# Nanobody substitutions against a Dialister DUF739 family protein

A loop aspartate, followed directly by an arginine and a lysine, marked one edge of the binding site on this target, a DUF739 family protein from Dialister. The rest of the site was largely helical and mixed phenylalanines with polar and charged side chains. The binder was a nanobody (VHH). All structures and outcomes here were computed by structure prediction, and none was measured in an assay.

Target sequence (possibly one domain of the protein): MRGKERPKFKYDYLRGFIRENFETLANYASFLGISPSTLNDRLNGNTSFTQDDIYKTANFALDRKLTAAEVDLLFFNF

Starting nanobody: QVQLVESGGGLVQAGGSLRLSCAASRRDDSIKNMAWFRQAPGKEREFVAKILLRRGGTTYGDSVKGRFTISRDKGKNTVYLQMDSLKPEDTAVYYCAAGERPTWRLSEGAEDYWGQGTQVTVSS

Predicted structure:
């Protein structure tokens, strides 16, 4: 067993953002073009969000583009 | 009131393509999203595709992803549904819908206005 673990991002702010703007995880999964189970794996830290996931969220989730600080908080929070 | 008029439905062989159009009766800045739903005989109405009009973000139902494309005319409240690689299970009445909220809710209740529908029939 390797003794070194990689950092895992925390998605508490992303979960709040999803609730506010998409209402359900299933709606956000559909927006990203992935299954609900795939989204759950990403939110739980089992797999990573892709550049495409982040791009779609940053550019199309709201009627405006997210700022760099917002992207950092949603996807790169420790 | 906003009236929506669908066109472009018809009969097509499996593997073929159709393009549906939906035009709002007038330009209306209050319309923030437009969507397509469909209903096959004996089934519940199913979400097909949605576009948020200001920035052009789109989403699709799982059964049509990769085969159907929603698009819009910028500056107009007109949307299109390009349907490629059609299958017999795509046979349905297709309804255009429009809503005043820029929402990613995919249920029928997210929409405020509905067209009368256009029949698409895909023969095997």

Residues are numbered sequentially along each chain, without an antibody numbering scheme. In the starting model, the binder's CDR2 reached from target Ser30 and Phe31 to the loop around Asp63, while its CDR3 lay against Phe22, Glu23, Asn27, Phe31 and Asp63. Each variant was made from the running best and compared with it. Substitutions always refer to the binder.

1. For R55T/T59E, predicted binding was down. In CDR2, Arg55 had hydrogen-bonded to the backbone of target Asn59 and lain along target Asp63, Arg64 and Lys65. Binder Thr59 had hydrogen-bonded to target Ser30 and the Phe31 backbone. The variant could not be placed with confidence, and either substitution could have been responsible.

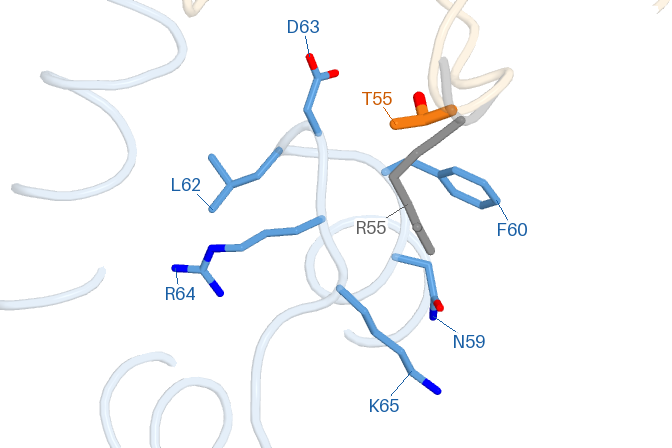
R55T laid onto the earlier pose near target Asn59, Asp63, Arg64 and Lys65, with the old side chain gray, the new one orange and target residues blue. These views use one predicted model apiece and draw its polar contacts as dashes; the text counts only contacts that most of the models share.

2. L52Y/R55H, both in CDR2, was predicted to disfavor binding. Binder Leu52 had only grazed target Phe60. Tyrosine added bulk there, while histidine had less reach than Arg55 and would be mostly uncharged. No reliable pose emerged to distinguish the two effects.

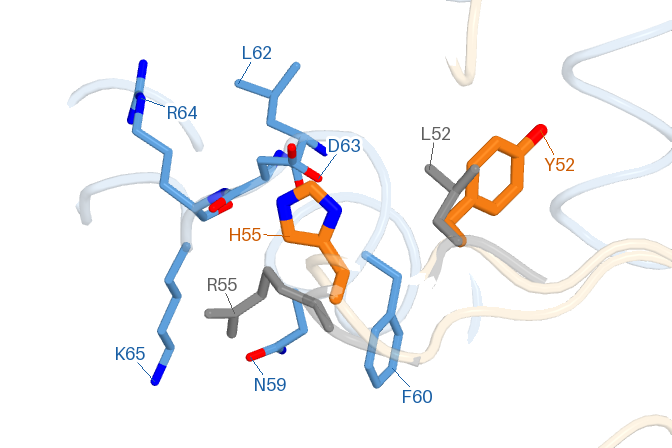
L52Y/R55H laid onto the earlier pose beside target Asn59, Phe60, Leu62 and Asp63.

3. When G57Y/T59S was applied, the modelled interaction weakened. Binder Gly57, in CDR2 at the edge of target Phe60, received a large ring, and Thr59 kept its hydroxyl but lost a methyl group. Crowding at position 57 was plausible, although the pose was too uncertain to show it.

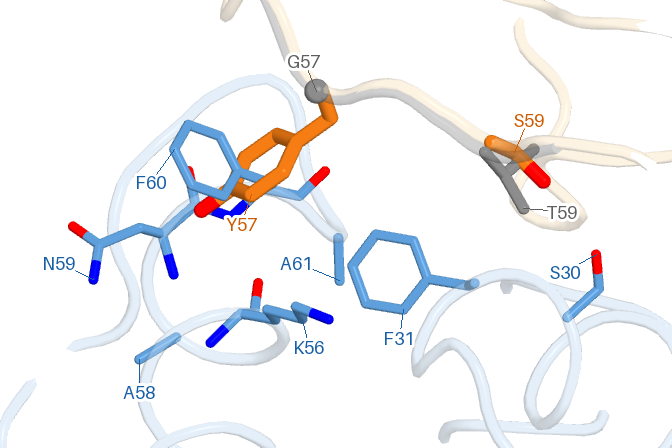
G57Y/T59S laid onto the earlier pose near target Ser30, Phe31 and Phe60.

4. For R54K/P102S, predicted binding was up. Binder Arg54 in CDR2 and Pro102 in CDR3 had both rested against target Asp63. Lysine kept that contact and the positive charge, while serine made a hydrogen bond to Asp63 that proline could not supply. That bond was a likely contributor, though neither substitution was tested alone. This variant became the running best.

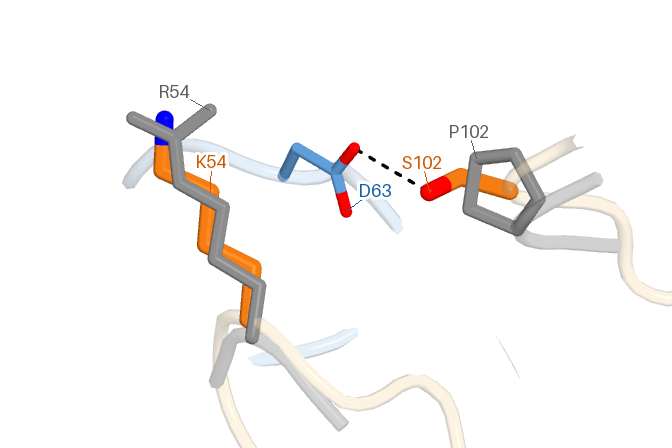
R54K/P102S beside target Asp63.

5. W104L, in CDR3, was predicted to favor binding strongly. The tryptophan had packed against target Phe22 and Phe31 and hydrogen-bonded to the Ala61 backbone. Leucine gave up that bond but kept both phenylalanine contacts, and its backbone bonded to target Asn27. Elsewhere, binder Leu52 gained packing against target Leu62, and Thr59 exchanged its bond to the Phe31 backbone for bonds to Asn27. The smaller hydrophobic side chain may have let both loops settle more closely. W104L joined the running best.

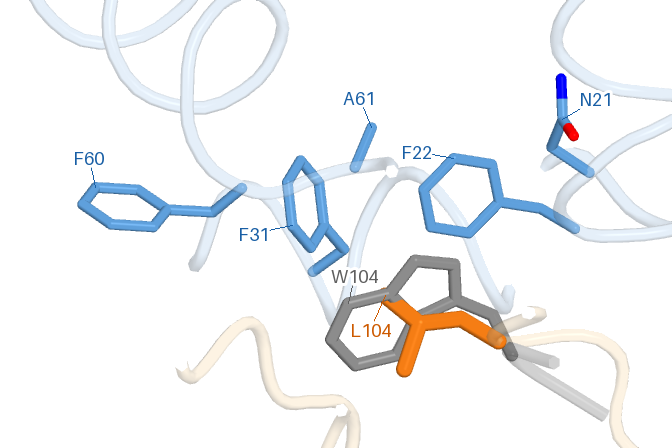
W104L among target Phe22, Phe31 and Ala61.

6. When G57R was applied, computed binding weakened sharply. The glycine had been in slight contact with target Phe31 and Phe60, and arginine left no dependable pose. A long, charged side chain may not have fitted beside those rings, or CDR2 may have needed glycine's backbone freedom.

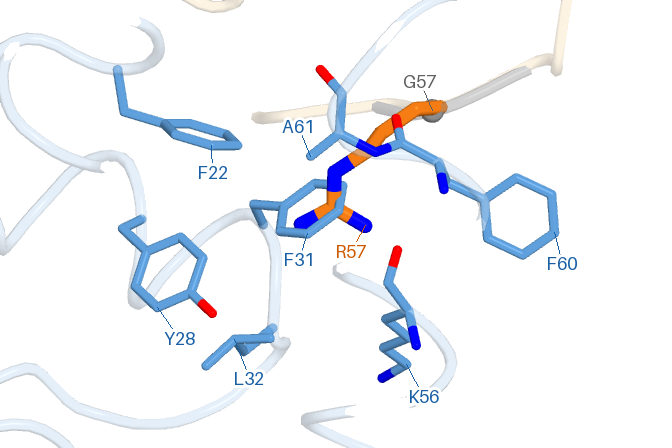
G57R laid onto the earlier pose near target Phe22, Phe31 and Phe60.

7. For R55V/T59Y, predicted binding was far down. Binder Arg55 had been bonding to both the side chain and backbone of target Asn59, which a valine side chain could not do. Binder Thr59 had bonded to target Asn27 and Ser30 and packed against Phe31, in a space perhaps too small for tyrosine. The model found no convincing placement for the pair.

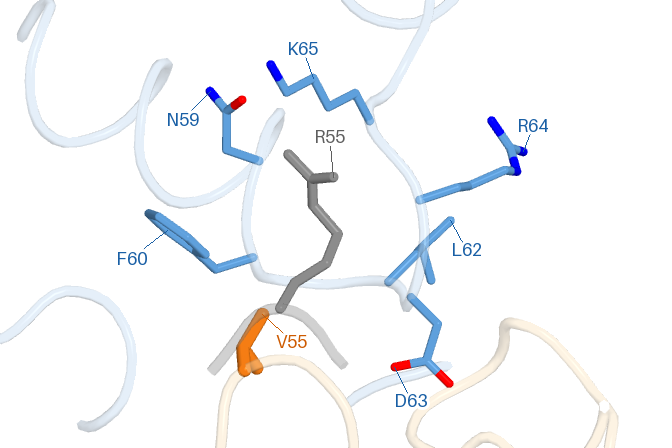
R55V beside target Asn59, Asp63, Arg64 and Lys65.

8. R105W/S107N, in CDR3, was predicted to disfavor binding strongly. Arg105 had formed a salt bridge with target Glu23, bonded to the backbone of Arg19, Glu20 and Asn21, and packed against Phe22. Tryptophan retained only the Glu20 bond and packing on Glu23. Binder Ser107 had bonded to Glu23 through both backbone and side chain, whereas asparagine hardly reached it. Together, the substitutions removed most of this polar network, which probably explained the drop.

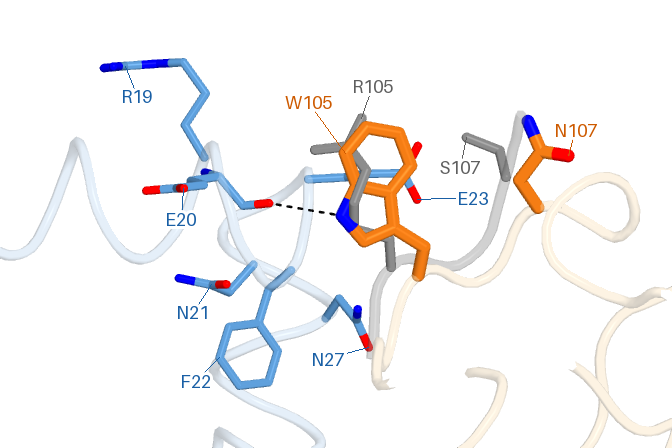
R105W/S107N near target Arg19, Glu20, Asn21 and Glu23.

9. When S102A/T103V was applied, the interaction was expected to weaken. Each substitution removed a CDR3 hydroxyl. Ala102 still touched target Asp63 but lost the hydrogen bond, and Val103, like the threonine, only brushed target Asn21. A new backbone bond from binder Leu104 to Asn21 did not make up the difference. The result was consistent with a useful Ser102 hydroxyl but did not isolate it.

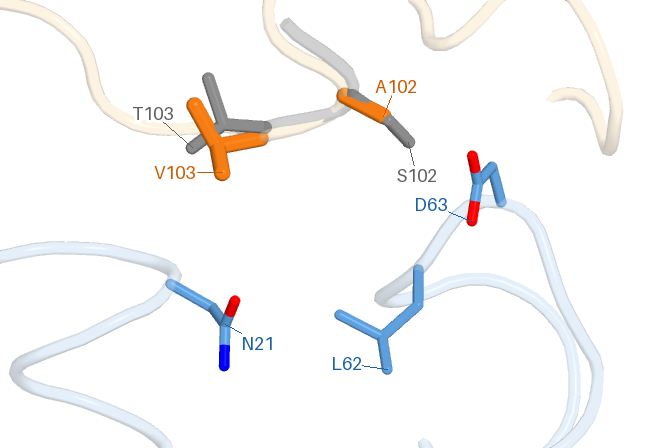
S102A/T103V near target Asn21, Leu62 and Asp63.

10. For R55I, predicted binding was far down, and no trustworthy pose remained. This variant changed position 55 alone. Isoleucine lacked the length, charge and hydrogen-bond donors that arginine had brought to target Asn59 and the Asp63 loop. Losing that reach and polar contact could also have hurt the earlier variants carrying threonine, histidine or valine.

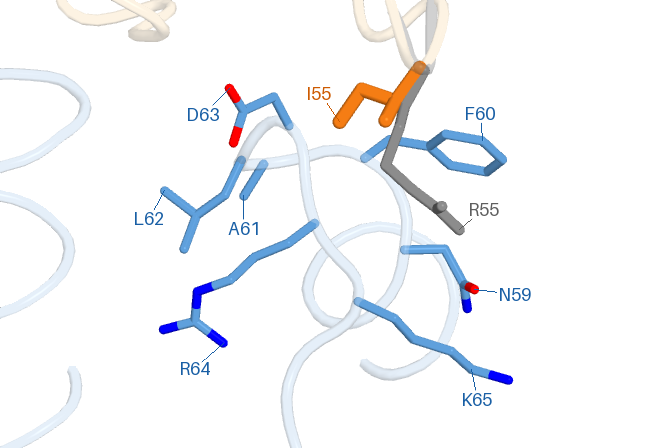
R55I laid onto the earlier pose beside target Asn59, Asp63, Arg64 and Lys65.

11. S107Q was predicted to disfavor binding. Glutamine rested against target Glu23 but made neither of the serine's hydrogen bonds. Since asparagine had also lost them, a short hydroxyl side chain seemed to suit this spacing better than an amide.

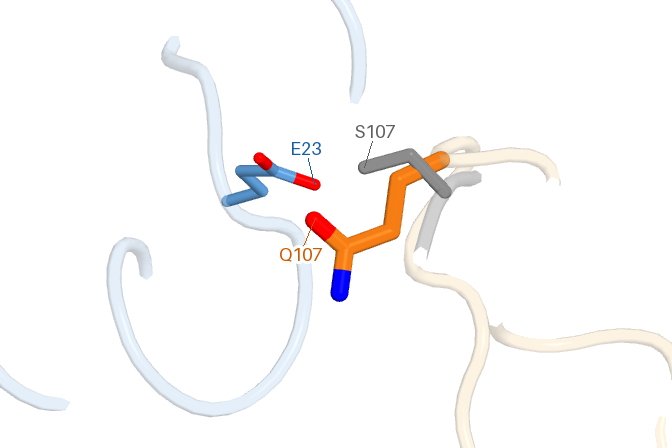
S107Q beside target Glu23.

12. When R55I/G57S was applied, modelled binding weakened greatly. The variant removed the arginine's bonds to target Asn59 and put a small side chain near target Phe31 and Phe60. Its placement was unreliable. R55I alone had already produced a large drop, so little could be learned about serine at position 57.

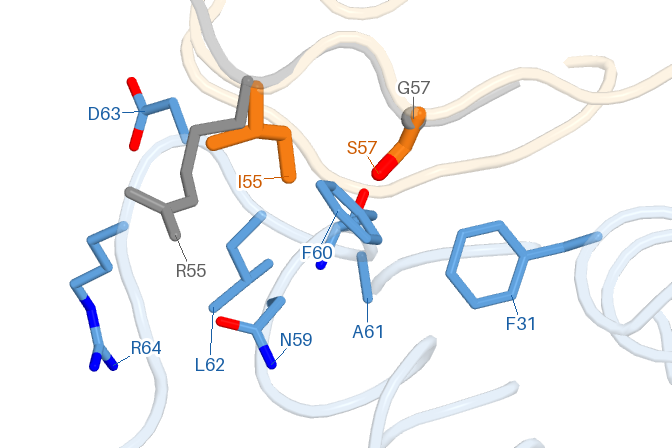
R55I/G57S laid onto the earlier pose near target Phe31, Asn59, Phe60 and Asp63.

13. For L52S, predicted binding was down steeply. In the running best, binder Leu52 packed against target Leu62, and with serine the model no longer settled on a credible complex. A small polar side chain presumably could not replace that hydrophobic contact. The earlier tyrosine, paired with R55H, had left it open whether a larger residue could.

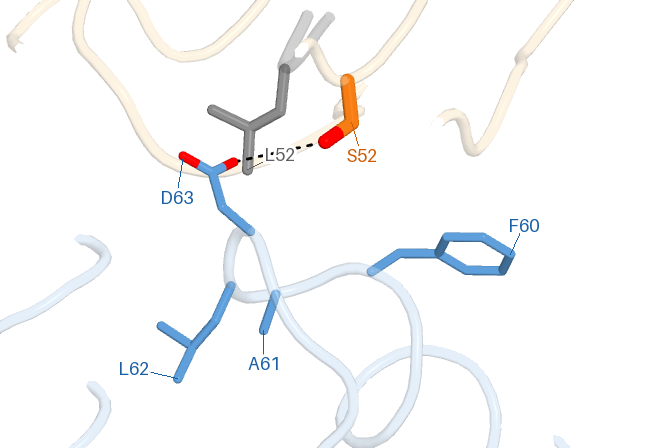
L52S laid onto the earlier pose near target Phe60, Leu62 and Asp63.

14. T59E, this time alone, was predicted to disfavor binding strongly. Glutamate only skimmed target Asn27, Ser30 and Phe31, where threonine had bonded or packed. Binder Tyr60, Lys65 and Ser102 also lost their hydrogen bonds to target Ser30, Ile34 and Asp63, respectively. Binder residues 52, 54 and 55 gained contacts with Asp63, but these did not compensate. The longer, charged side chain appeared to have shifted the nanobody away from this helix.

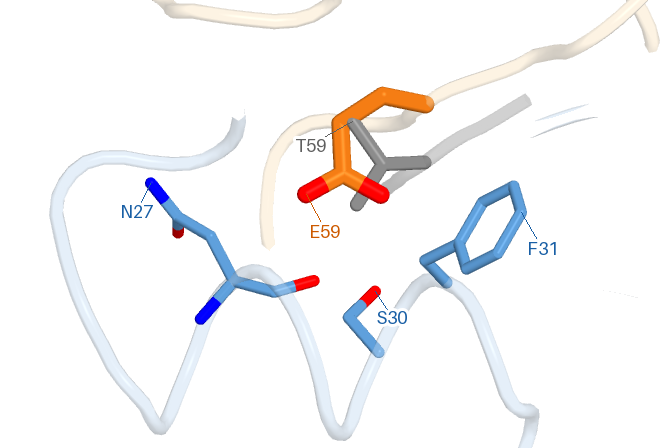
T59E beside target Asn27, Ser30 and Phe31.

15. When R55T/S102P was applied, the interaction was expected to weaken substantially. Threonine replaced the arginine that bonded to target Asn59, and the return to proline removed the hydroxyl that bonded to target Asp63. Both CDR2 and CDR3 thus lost polar groups facing the same region, and the resulting pose was too uncertain to apportion the loss.

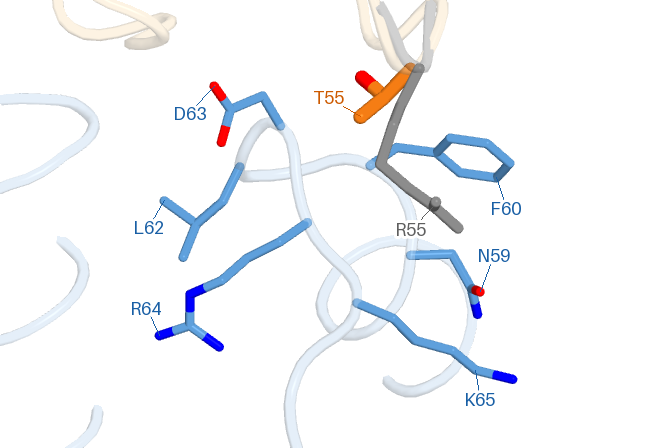
R55T laid onto the earlier pose beside target Asn59, Asp63, Arg64 and Lys65.

16. For T58A/L106A, predicted binding was up. Binder position 58, in CDR2, stayed at the margin of target Phe31 and now also brushed Ser30. In CDR3, Ala106 gave up the leucine's packing against target Asn27 but kept its backbone bond to Glu23. Binder Thr59 gained packing against target Phe22 while losing its bonds to Ser30 and the Asn27 backbone. These exchanges did not clearly explain the gain, and neither substitution could be credited alone. Both were carried into the running best.

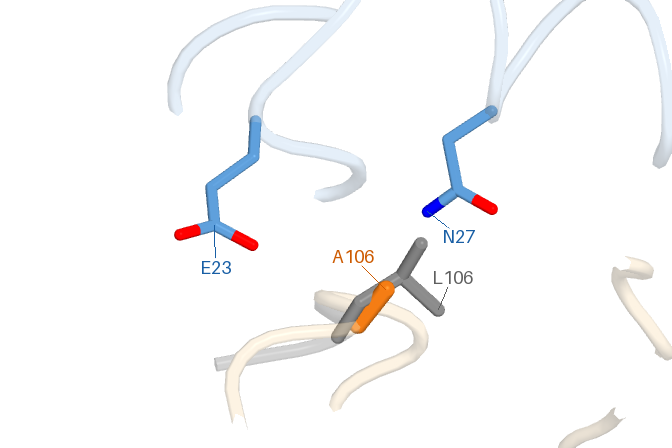
L106A near target Glu23 and Asn27.

17. G57E was predicted to disfavor binding strongly. As with arginine, replacing the glycine beside target Phe31 and Phe60 left no well-defined complex. Opposite charges had given similar results, which pointed to limited space or backbone geometry more than to the sign of the charge.

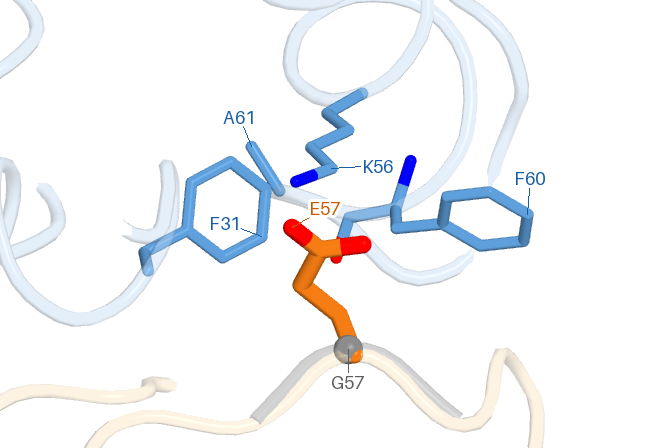
G57E laid onto the earlier pose near target Phe31, Lys56 and Phe60.

The best design overall was variant 16, carrying R54K/T58A/P102S/W104L/L106A. Its predicted binding was far better than that of the starting nanobody, and its interface was modelled with confidence.

Final nanobody: QVQLVESGGGLVQAGGSLRLSCAASRRDDSIKNMAWFRQAPGKEREFVAKILLKRGGATYGDSVKGRFTISRDKGKNTVYLQMDSLKPEDTAVYYCAAGERSTLRASEGAEDYWGQGTQVTVSS

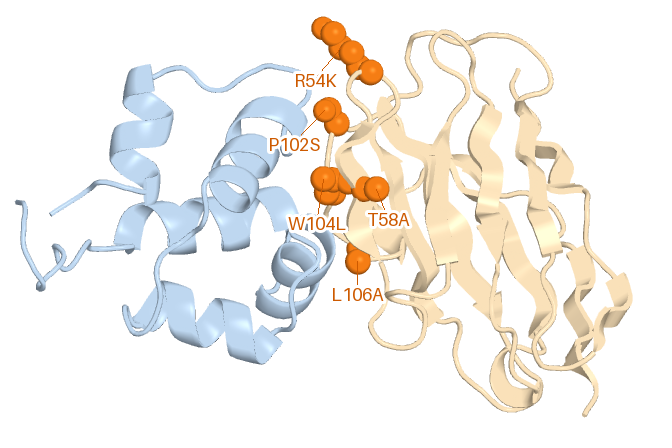
The whole final complex, with the target pale blue, the binder pale orange and the side chains that differ from the start as orange spheres.

## What the predictions favored

At the hydrophobic part of the site, the predictions favored medium-sized aliphatic side chains: binder Leu104 against target Phe22 and Phe31, and binder Leu52 against target Leu62. Tryptophan at 104 and serine at 52 were both much poorer.

Around target Asn59 and Asp63, they favored the long, positively charged binder Arg55, with Lys54 and a hydroxyl at 102, the latter two supported as a pair. At target Glu23, they favored binder Ser107 for close hydrogen bonding and Arg105 for a salt bridge and backbone bonds, although Arg105 was never changed alone.

Against the helix bearing target Asn27 and Phe31, the models preferred the compact, neutral binder Thr59, with glycine kept at 57. Alanines at binder positions 58 and 106 were favored together. The changes to avoid, on these predictions, were shortening Arg55, putting large or charged side chains at 57 or 59, and replacing Ser107 with an amide.